The target is a UPF0336 protein from Rhodococcus trifolii. Its site is a largely nonpolar surface formed by several helices and strands, with polar and charged residues along the rim.

Target sequence: MHSLVGEHFRMPDFYEVGREKIREFATAVQDAHPAHHTEAGAAELGHDTIIASPTFVSVLGGIALENLFEHVIGDYDPGSLLQIDQGFKIHNQIRVGDRLTSDLYLESFRQLAGSDIIVVKNDITDQNGRPMVTTRTTFMAQTGATIDPALTKVVDDVMARASKSRTRTP

Starting design, a 64-residue minibinder with three helices: SFGNMTEEEMIEEVKRQARRFLESGNKDEDPAMIIAFELLFFIFQTKDPKNKKELIELLQRLMA

Computed backbone of the complex, before any changes:
Amino acid sequence: MHSLVGEHFRMPDFYEVGREKIREFATAVQDAHPAHHTEAGAAELGHDTIIASPTFVSVLGGIALENLFEHVIGDYDPGSLLQIDQGFKIHNQIRVGDRLTSDLYLESFRQLAGSDIIVVKNDITDQNGRPMVTTRTTFMAQTGATIDPALTKVVDDVMARASKSRTRTP
Amino acid sequence: SFGNMTEEEMIEEVKRQARRFLESGNKDEDPAMIIAFELLFFIFQTKDPKNKKELIELLQRLMA
């Protein structure tokens, strides 16, 4: 299904940021900063709860990527996309107890010299509507062409292994 | 702790994290999948073809 300009897809449920998930993430990515592991470490930076590592937003990234290709740019294969512009803005620190929601927008679509030019925005907000992270990516694509089949394969491999982990670990 | 980290700084950090994990010989699936989703997220957040290629190569090694 191809979305029209102005199309909007809201994540159907929120993601609640768990204390142990922040610690698990920080350990996995070898981020030893105490602010991501203990309340005392976070307090050194003025936070009353453990705060997420800088790249923690990627935990929502899998859900957002799945929603993007299913609901917003579903006519395009991942291997057919080139990112020709991008904005990544962190507005506020993700912390324990935050309830995060993703809103995907197809901001623009135009065709230029046999290519599609697509601007997608992802607004991540907390339970109070406070902005947390905004990304904006401009994709260039040719429908029906795969420029990088290795990317398509590795996306499939990641999703398949993630699915097996979920079915084995309730 | 990171209100002004640039895309380039985040991508360099993600590459460093993935390389360090691969070099460690750690075979634990849970941290491997955390790093895999991190790599995947940033693959679609960079406009630099060199960064995209490096991130894909790291992800391929991780999934091998």

All structures here are predictions, and every outcome is computed from them rather than measured. Each round applies substitutions to the running best, which begins as the starting design.

What happens with isoleucine in place of Phe44 and valine in place of Leu59? Phe44, on the binder's second helix, touches target Leu65, Phe69, Pro78, Leu151 and Val155, while Leu59, on the third, meets target Val154 and Val158. The pair ranks worse and is dropped. Ile44 keeps only Leu65 of those partners, adding target Phe139 and a backbone hydrogen bond to Gln83, and Val59 loses Val158. The smaller side chains probably cover these nonpolar patches less fully, though their effects cannot be separated.

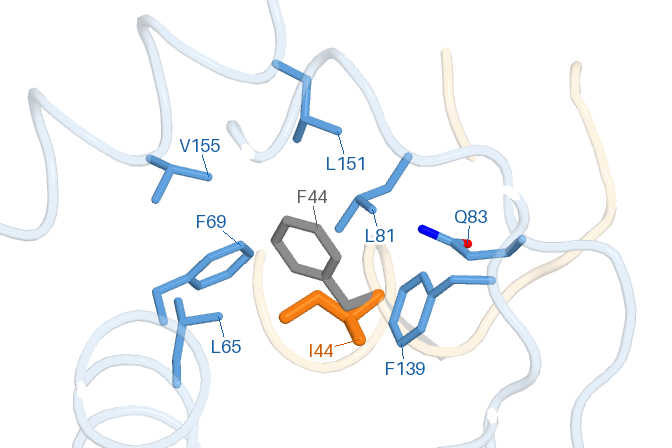
Isoleucine (orange) in place of Phe44 (gray), with target residues including Leu65, Phe69 and Phe139 in blue. In every panel, a dashed line is a polar contact in that particular model; the text counts only contacts that most of the models share.

How does glutamine fare in place of Ile34, a second-helix residue lying against target Glu24, Phe25 and Ala28? It ranks far worse, and the binder can no longer be placed reliably. A polar amide is probably a poor substitute for hydrocarbon against an aromatic ring and a methyl group.

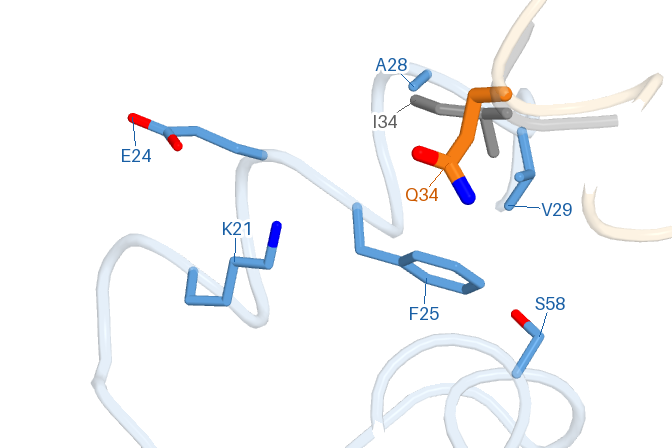
Glutamine in place of Ile34, near target Glu24, Phe25 and Ala28.

What about tryptophan in place of Phe44, in the pocket lined by target Leu65, Phe69, Pro78, Leu151 and Val155? The design ranks far worse. Trp44 reaches target Leu81, Gln83 and Phe139 but leaves Leu151 and Val155, and binder Phe41 loses touch with target Phe88. The larger ring seems to sit differently and disturb nearby packing, so hydrophobic character alone may not suffice here.

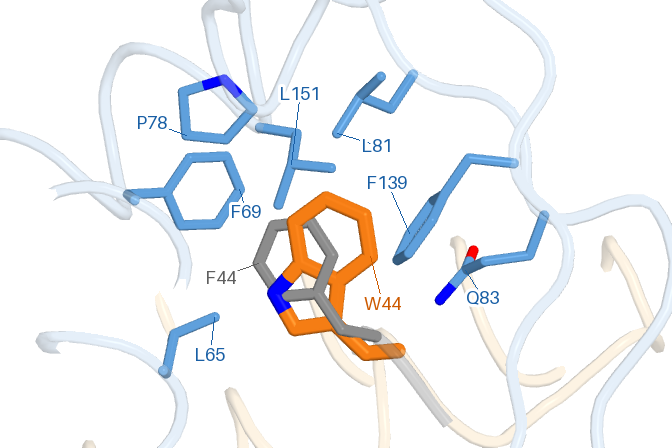
Tryptophan in place of Phe44, among target Leu65, Phe69, Pro78 and Leu81.

What follows from aspartate in place of Ser1 and methionine in place of Phe44? Ser1, at the binder's tip, only grazes target Gln93, while Phe44 occupies the pocket by target Leu65 and Phe69. This round ranks far worse and yields no dependable complex. Flexible methionine may lack the shape of a flat ring, but the added charge could also contribute.

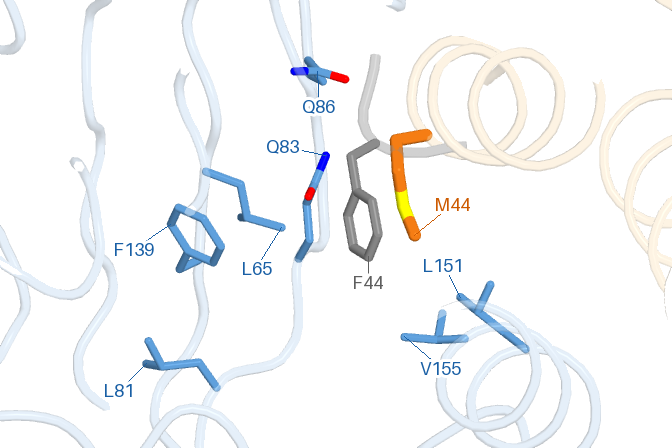
Methionine in place of Phe44, with target Leu65, Phe139, Leu151 and Val155.

How does the design respond to leucine in place of Val14 and lysine in place of Leu59? Val14, on the first helix, brushes target Thr55, and Leu59 rests on target Val154 and Val158. It ranks far worse, with its placement uncertain. A charge against two valines is a plausible cause, although extra bulk at position 14 cannot be excluded.

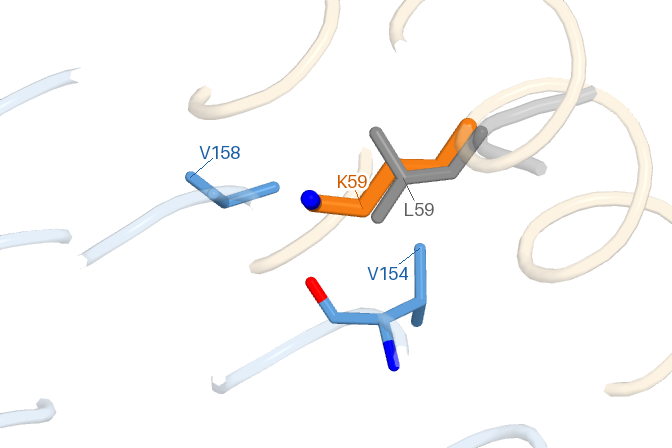
Lysine in place of Leu59, overlaid on the earlier pose beside target Val154 and Val158.

What does glutamate do in place of Gln45? This residue ends the second helix, touching target Thr135 and making a backbone hydrogen bond to Gln86. The substitution ranks far worse, leaving no trustworthy contacts to inspect. Since the shape hardly changes, the likely cost is a negative charge held against the target's strands, partly away from water.

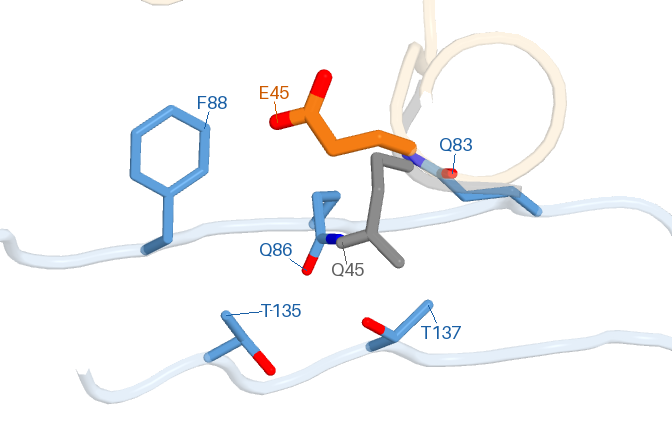
Glutamate in place of Gln45, near target Gln86, Thr135 and Thr137.

What comes of lysine in place of Ile34 together with glutamine in place of Phe37? Ile34 contacts target Glu24, Phe25 and Ala28, and Phe37, a helical turn along, meets target Gly62, Val158, Met159 and Ala162. The variant ranks far worse and has no clear docking arrangement. Both substitutions put polar groups on mostly nonpolar surface, which probably outweighs any attraction between the lysine and Glu24.

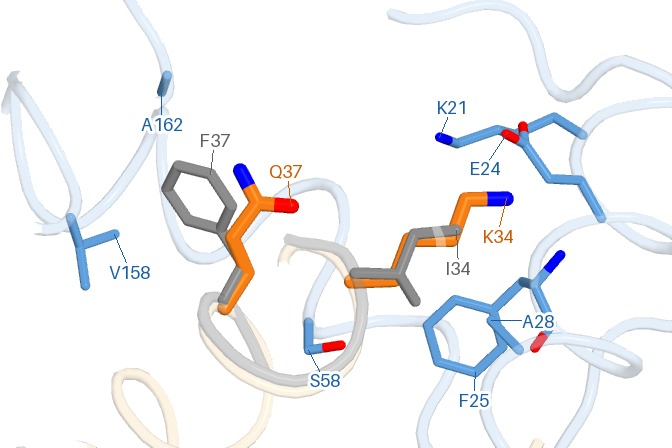
Lysine in place of Ile34 and glutamine in place of Phe37, overlaid on the earlier pose near target Glu24, Phe25 and Val158.

Where does the design stand with leucine in place of Ala36 and tyrosine in place of Leu59? Ala36, on the second helix, just reaches target Val158, which Leu59 covers along with Val154. It ranks far worse, and the predicted complex is unreliable. Two enlarged side chains may crowd the same target helix, though either alone could be responsible.

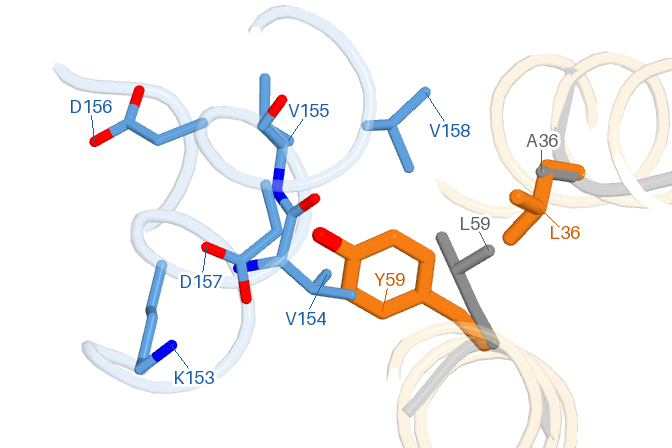
Leucine in place of Ala36 and tyrosine in place of Leu59, overlaid on the earlier pose by target Val154 and Val158.

What is the effect of isoleucine in place of Phe2 and arginine in place of Ile35? Phe2, in the opening loop, lies on target Pro54 and Gln93, while Ile35, on the second helix, skims target Ala28, Val29 and Gln30. Together they rank far worse, with no settled position for the binder. Losing a ring against proline or adding a long, charged side chain could each explain it.

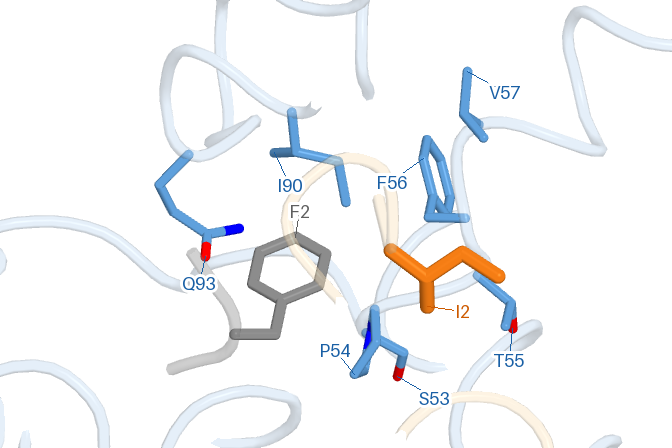
Isoleucine in place of Phe2, overlaid on the earlier pose near target Pro54 and Gln93.

How does tyrosine do in place of Ile56, which leans from the third helix onto target Leu151? This substitution ranks far worse. The model is too uncertain to show new contacts, but a long ring with a hydroxyl may fit badly where a compact aliphatic group sat.

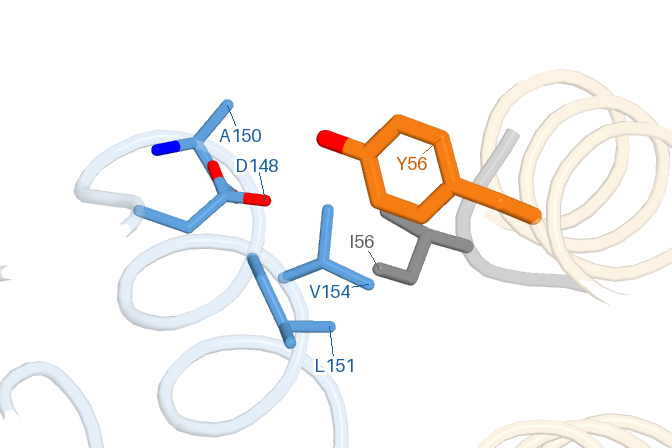
Tyrosine in place of Ile56, with target Asp148, Leu151 and Val154.

What happens with tyrosine in place of Phe2, the loop residue against target Pro54 and Gln93? The design ranks better and becomes the running best. Tyr2 keeps Pro54, touches target His33 and His36, and forms a hydrogen bond to His36, although binder Arg20 loses its bond to the backbone of target Gln30. Tyrosine probably suits this edge because it preserves the ring while offering a hydroxyl to polar neighbours.

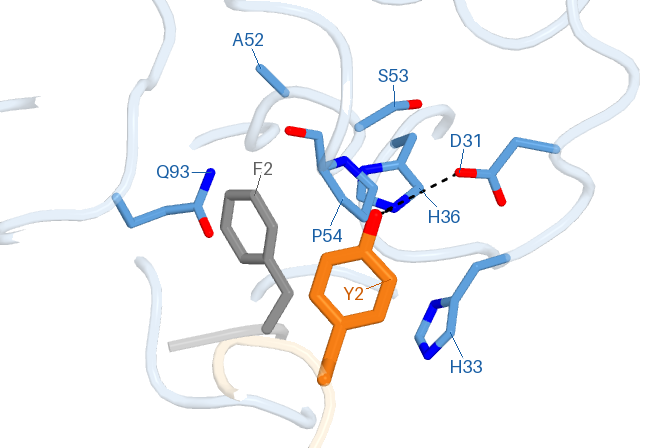
Tyrosine in place of Phe2, beside target His33, His36 and Pro54.

What about phenylalanine in place of Tyr2, combined with tyrosine in place of Ile43? Tyr2 contacts target His33, His36 and Pro54, and Ile43, on the second helix, makes a backbone hydrogen bond to target Gln83. The combination ranks far worse and gives no credible arrangement. It undoes the previous gain, and since the starting design accommodates Phe2, the bulk of Tyr43 may well add a cost of its own.

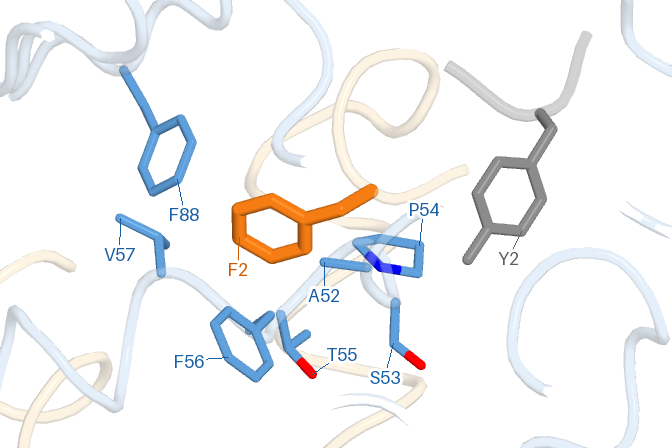
Phenylalanine in place of Tyr2, overlaid on the earlier pose near target Ala52, Pro54 and Thr55.

How does lysine fare in place of Asp30, which sits early in the second helix near the like charge of target Glu24? It ranks far worse. Lys30 does form a salt bridge with Glu24, and a few contacts appear elsewhere, but the losses include binder Ile34's packing against Glu24 and Arg20's hydrogen bond to target Gln30. These shifts do not clearly explain so large a drop. An attractive local charge pair does not guarantee a better interface overall.

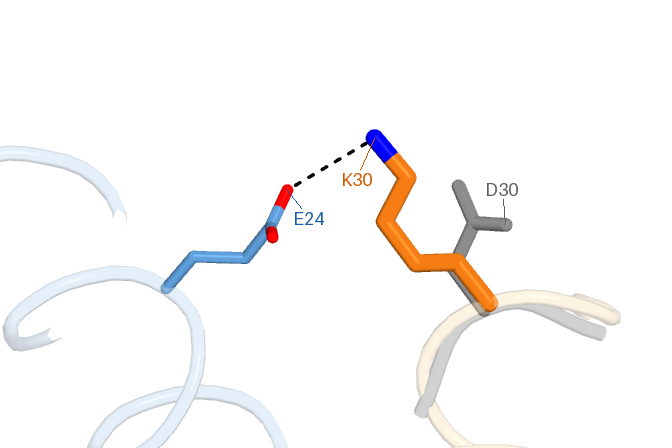
Lysine in place of Asp30, next to target Glu24.

What follows from glutamine in place of Glu7 and histidine in place of Gln17, both on the first helix? Glu7 touches target Gln86 and Phe88, while Gln17 rests on target Val29 and makes hydrogen bonds involving backbone atoms with Val29 and Gln30. The pair ranks better and joins Tyr2 in the running best. Gln7 keeps Phe88, His17 keeps its packing on Val29 without those bonds, and binder Gln45 gains a hydrogen bond to target Gln86. That bond, or removing a charge beside Phe88, may help, but neither substitution can be credited alone.

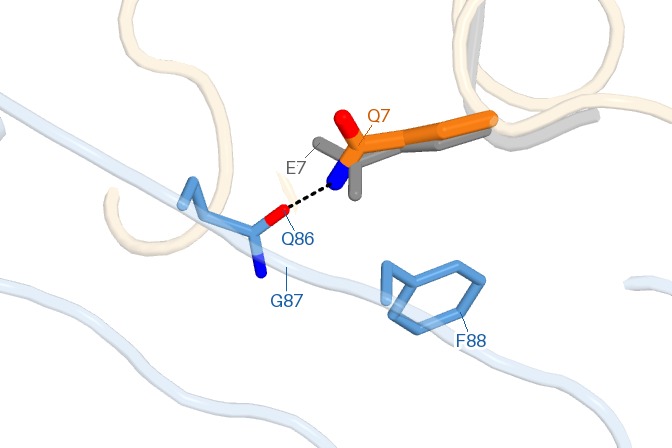
Glutamine in place of Glu7, with target Gln86, Gly87 and Phe88.

What results from glutamate in place of Gln7 and lysine in place of Phe41? Both old residues touch target Phe88, and Phe41, on the second helix, also covers target Val57, Ser58 and Gly61. The variant ranks far worse, and its docking is unresolved. Burying a charge where a central ring sat is the likelier problem, although the reversal at position 7 may contribute.

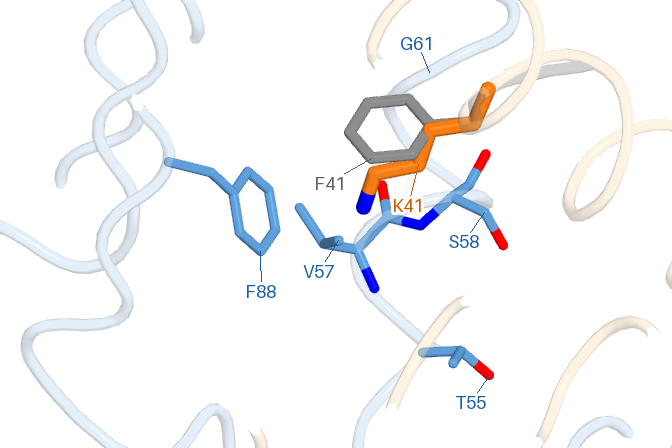
Lysine in place of Phe41, overlaid on the earlier pose among target Val57, Ser58, Gly61 and Phe88.

What does isoleucine do in place of Thr46, a loop residue after the second helix with a backbone hydrogen bond to target Gln83? The design ranks worse. That bond survives, but binder Gln45 loses its hydrogen bond to target Gln86, Glu38 leaves target Phe25, and Tyr2 trades target His33 for new hydrogen bonds. The cost may be indirect, as these mixed changes give no clear explanation.

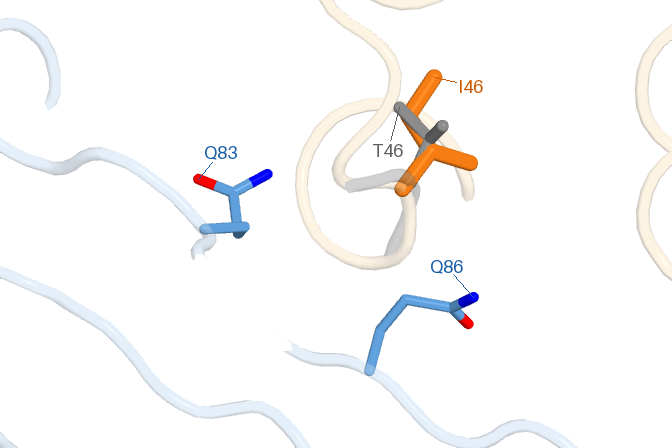
Isoleucine in place of Thr46, near target Gln83 and Gln86.

How does the design respond to glutamate in place of Gln7 and leucine in place of Lys47? Gln7 lies against target Phe88, and Lys47, in the loop after the second helix, forms a salt bridge with target Asp85. This round ranks far worse, without a reliable structure for the complex. Leucine cannot pair with an acid, so the missing bridge is a reasonable suspect, though its effect is not isolated from that of Glu7.

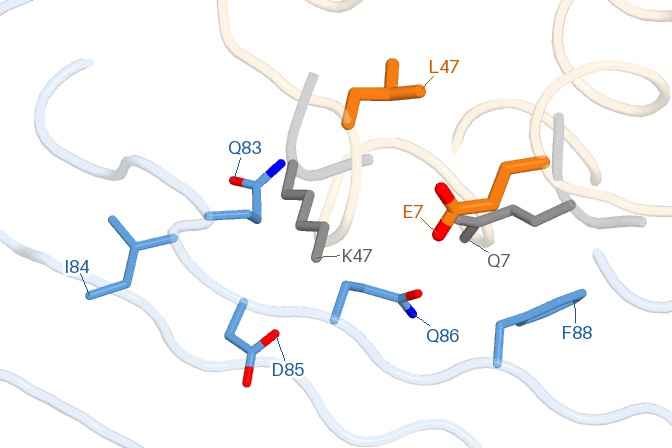
Leucine in place of Lys47 and glutamate in place of Gln7, overlaid on the earlier pose by target Asp85, Gln86 and Phe88.

What comes of asparagine in place of Met10 and leucine in place of Phe37? Met10, on the first helix, touches target Thr55, Phe88 and Ile90, while Phe37 meets target Gly62, Val158 and Ala162. The pair ranks far worse and leaves the binder's position in doubt. Shorter side chains, one of them polar, probably leave two patches underfilled, but their shares of the loss are unknown.

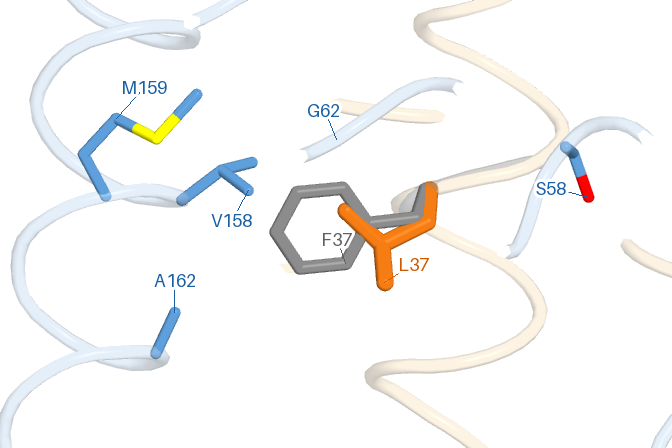
Leucine in place of Phe37, overlaid on the earlier pose near target Gly62, Val158 and Ala162.

The best design overall carries tyrosine in place of Phe2, glutamine in place of Glu7 and histidine in place of Gln17. It ranks far better than the start, and its interface is predicted with confidence.

Final sequence: SYGNMTQEEMIEEVKRHARRFLESGNKDEDPAMIIAFELLFFIFQTKDPKNKKELIELLQRLMA

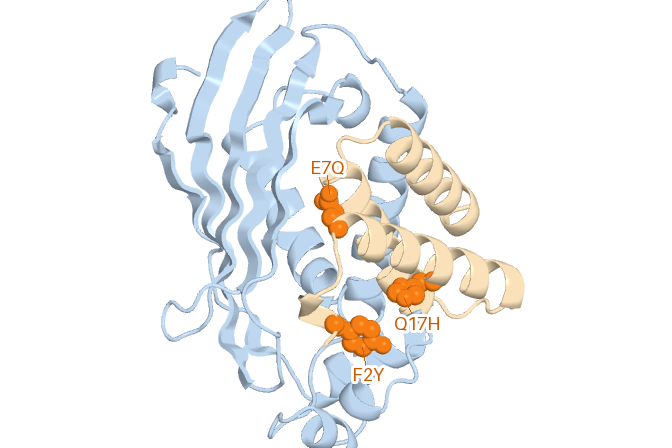
The whole final complex, with the target pale blue, the binder pale orange and the side chains that differ from the start as orange spheres.

Against this target, the predictions favor a closely fitted nonpolar face on the binder's second helix. Ile34 lies on target Phe25 and Ala28, Phe37 on Gly62 and Val158, Phe41 on Val57 and Phe88, and Phe44 on Leu65 and Phe69. The evidence is most direct at positions 34 and 44, where substitutions are tested singly. Moderately sized hydrophobic residues flank this face, with Met10 on target Phe88 and Ile90, Ile56 on Leu151, and Leu59 on Val154 and Val158.

At the rim, the predictions favor tyrosine at binder position 2, packed against target His33, His36 and Pro54, although its hydrogen bond to His36 is absent from the final model. They also favor Gln7 and His17 as a pair, neutral Gln45 beside target Gln86, threonine at position 46, and probably Lys47 opposite target Asp85. They disfavor polar or charged groups on the nonpolar face, larger rings at positions 44 and 56, an acid at 45, and lysine at 30 despite its salt bridge. The gains in predicted binding come from adjusting the edges while leaving the hydrophobic centre intact.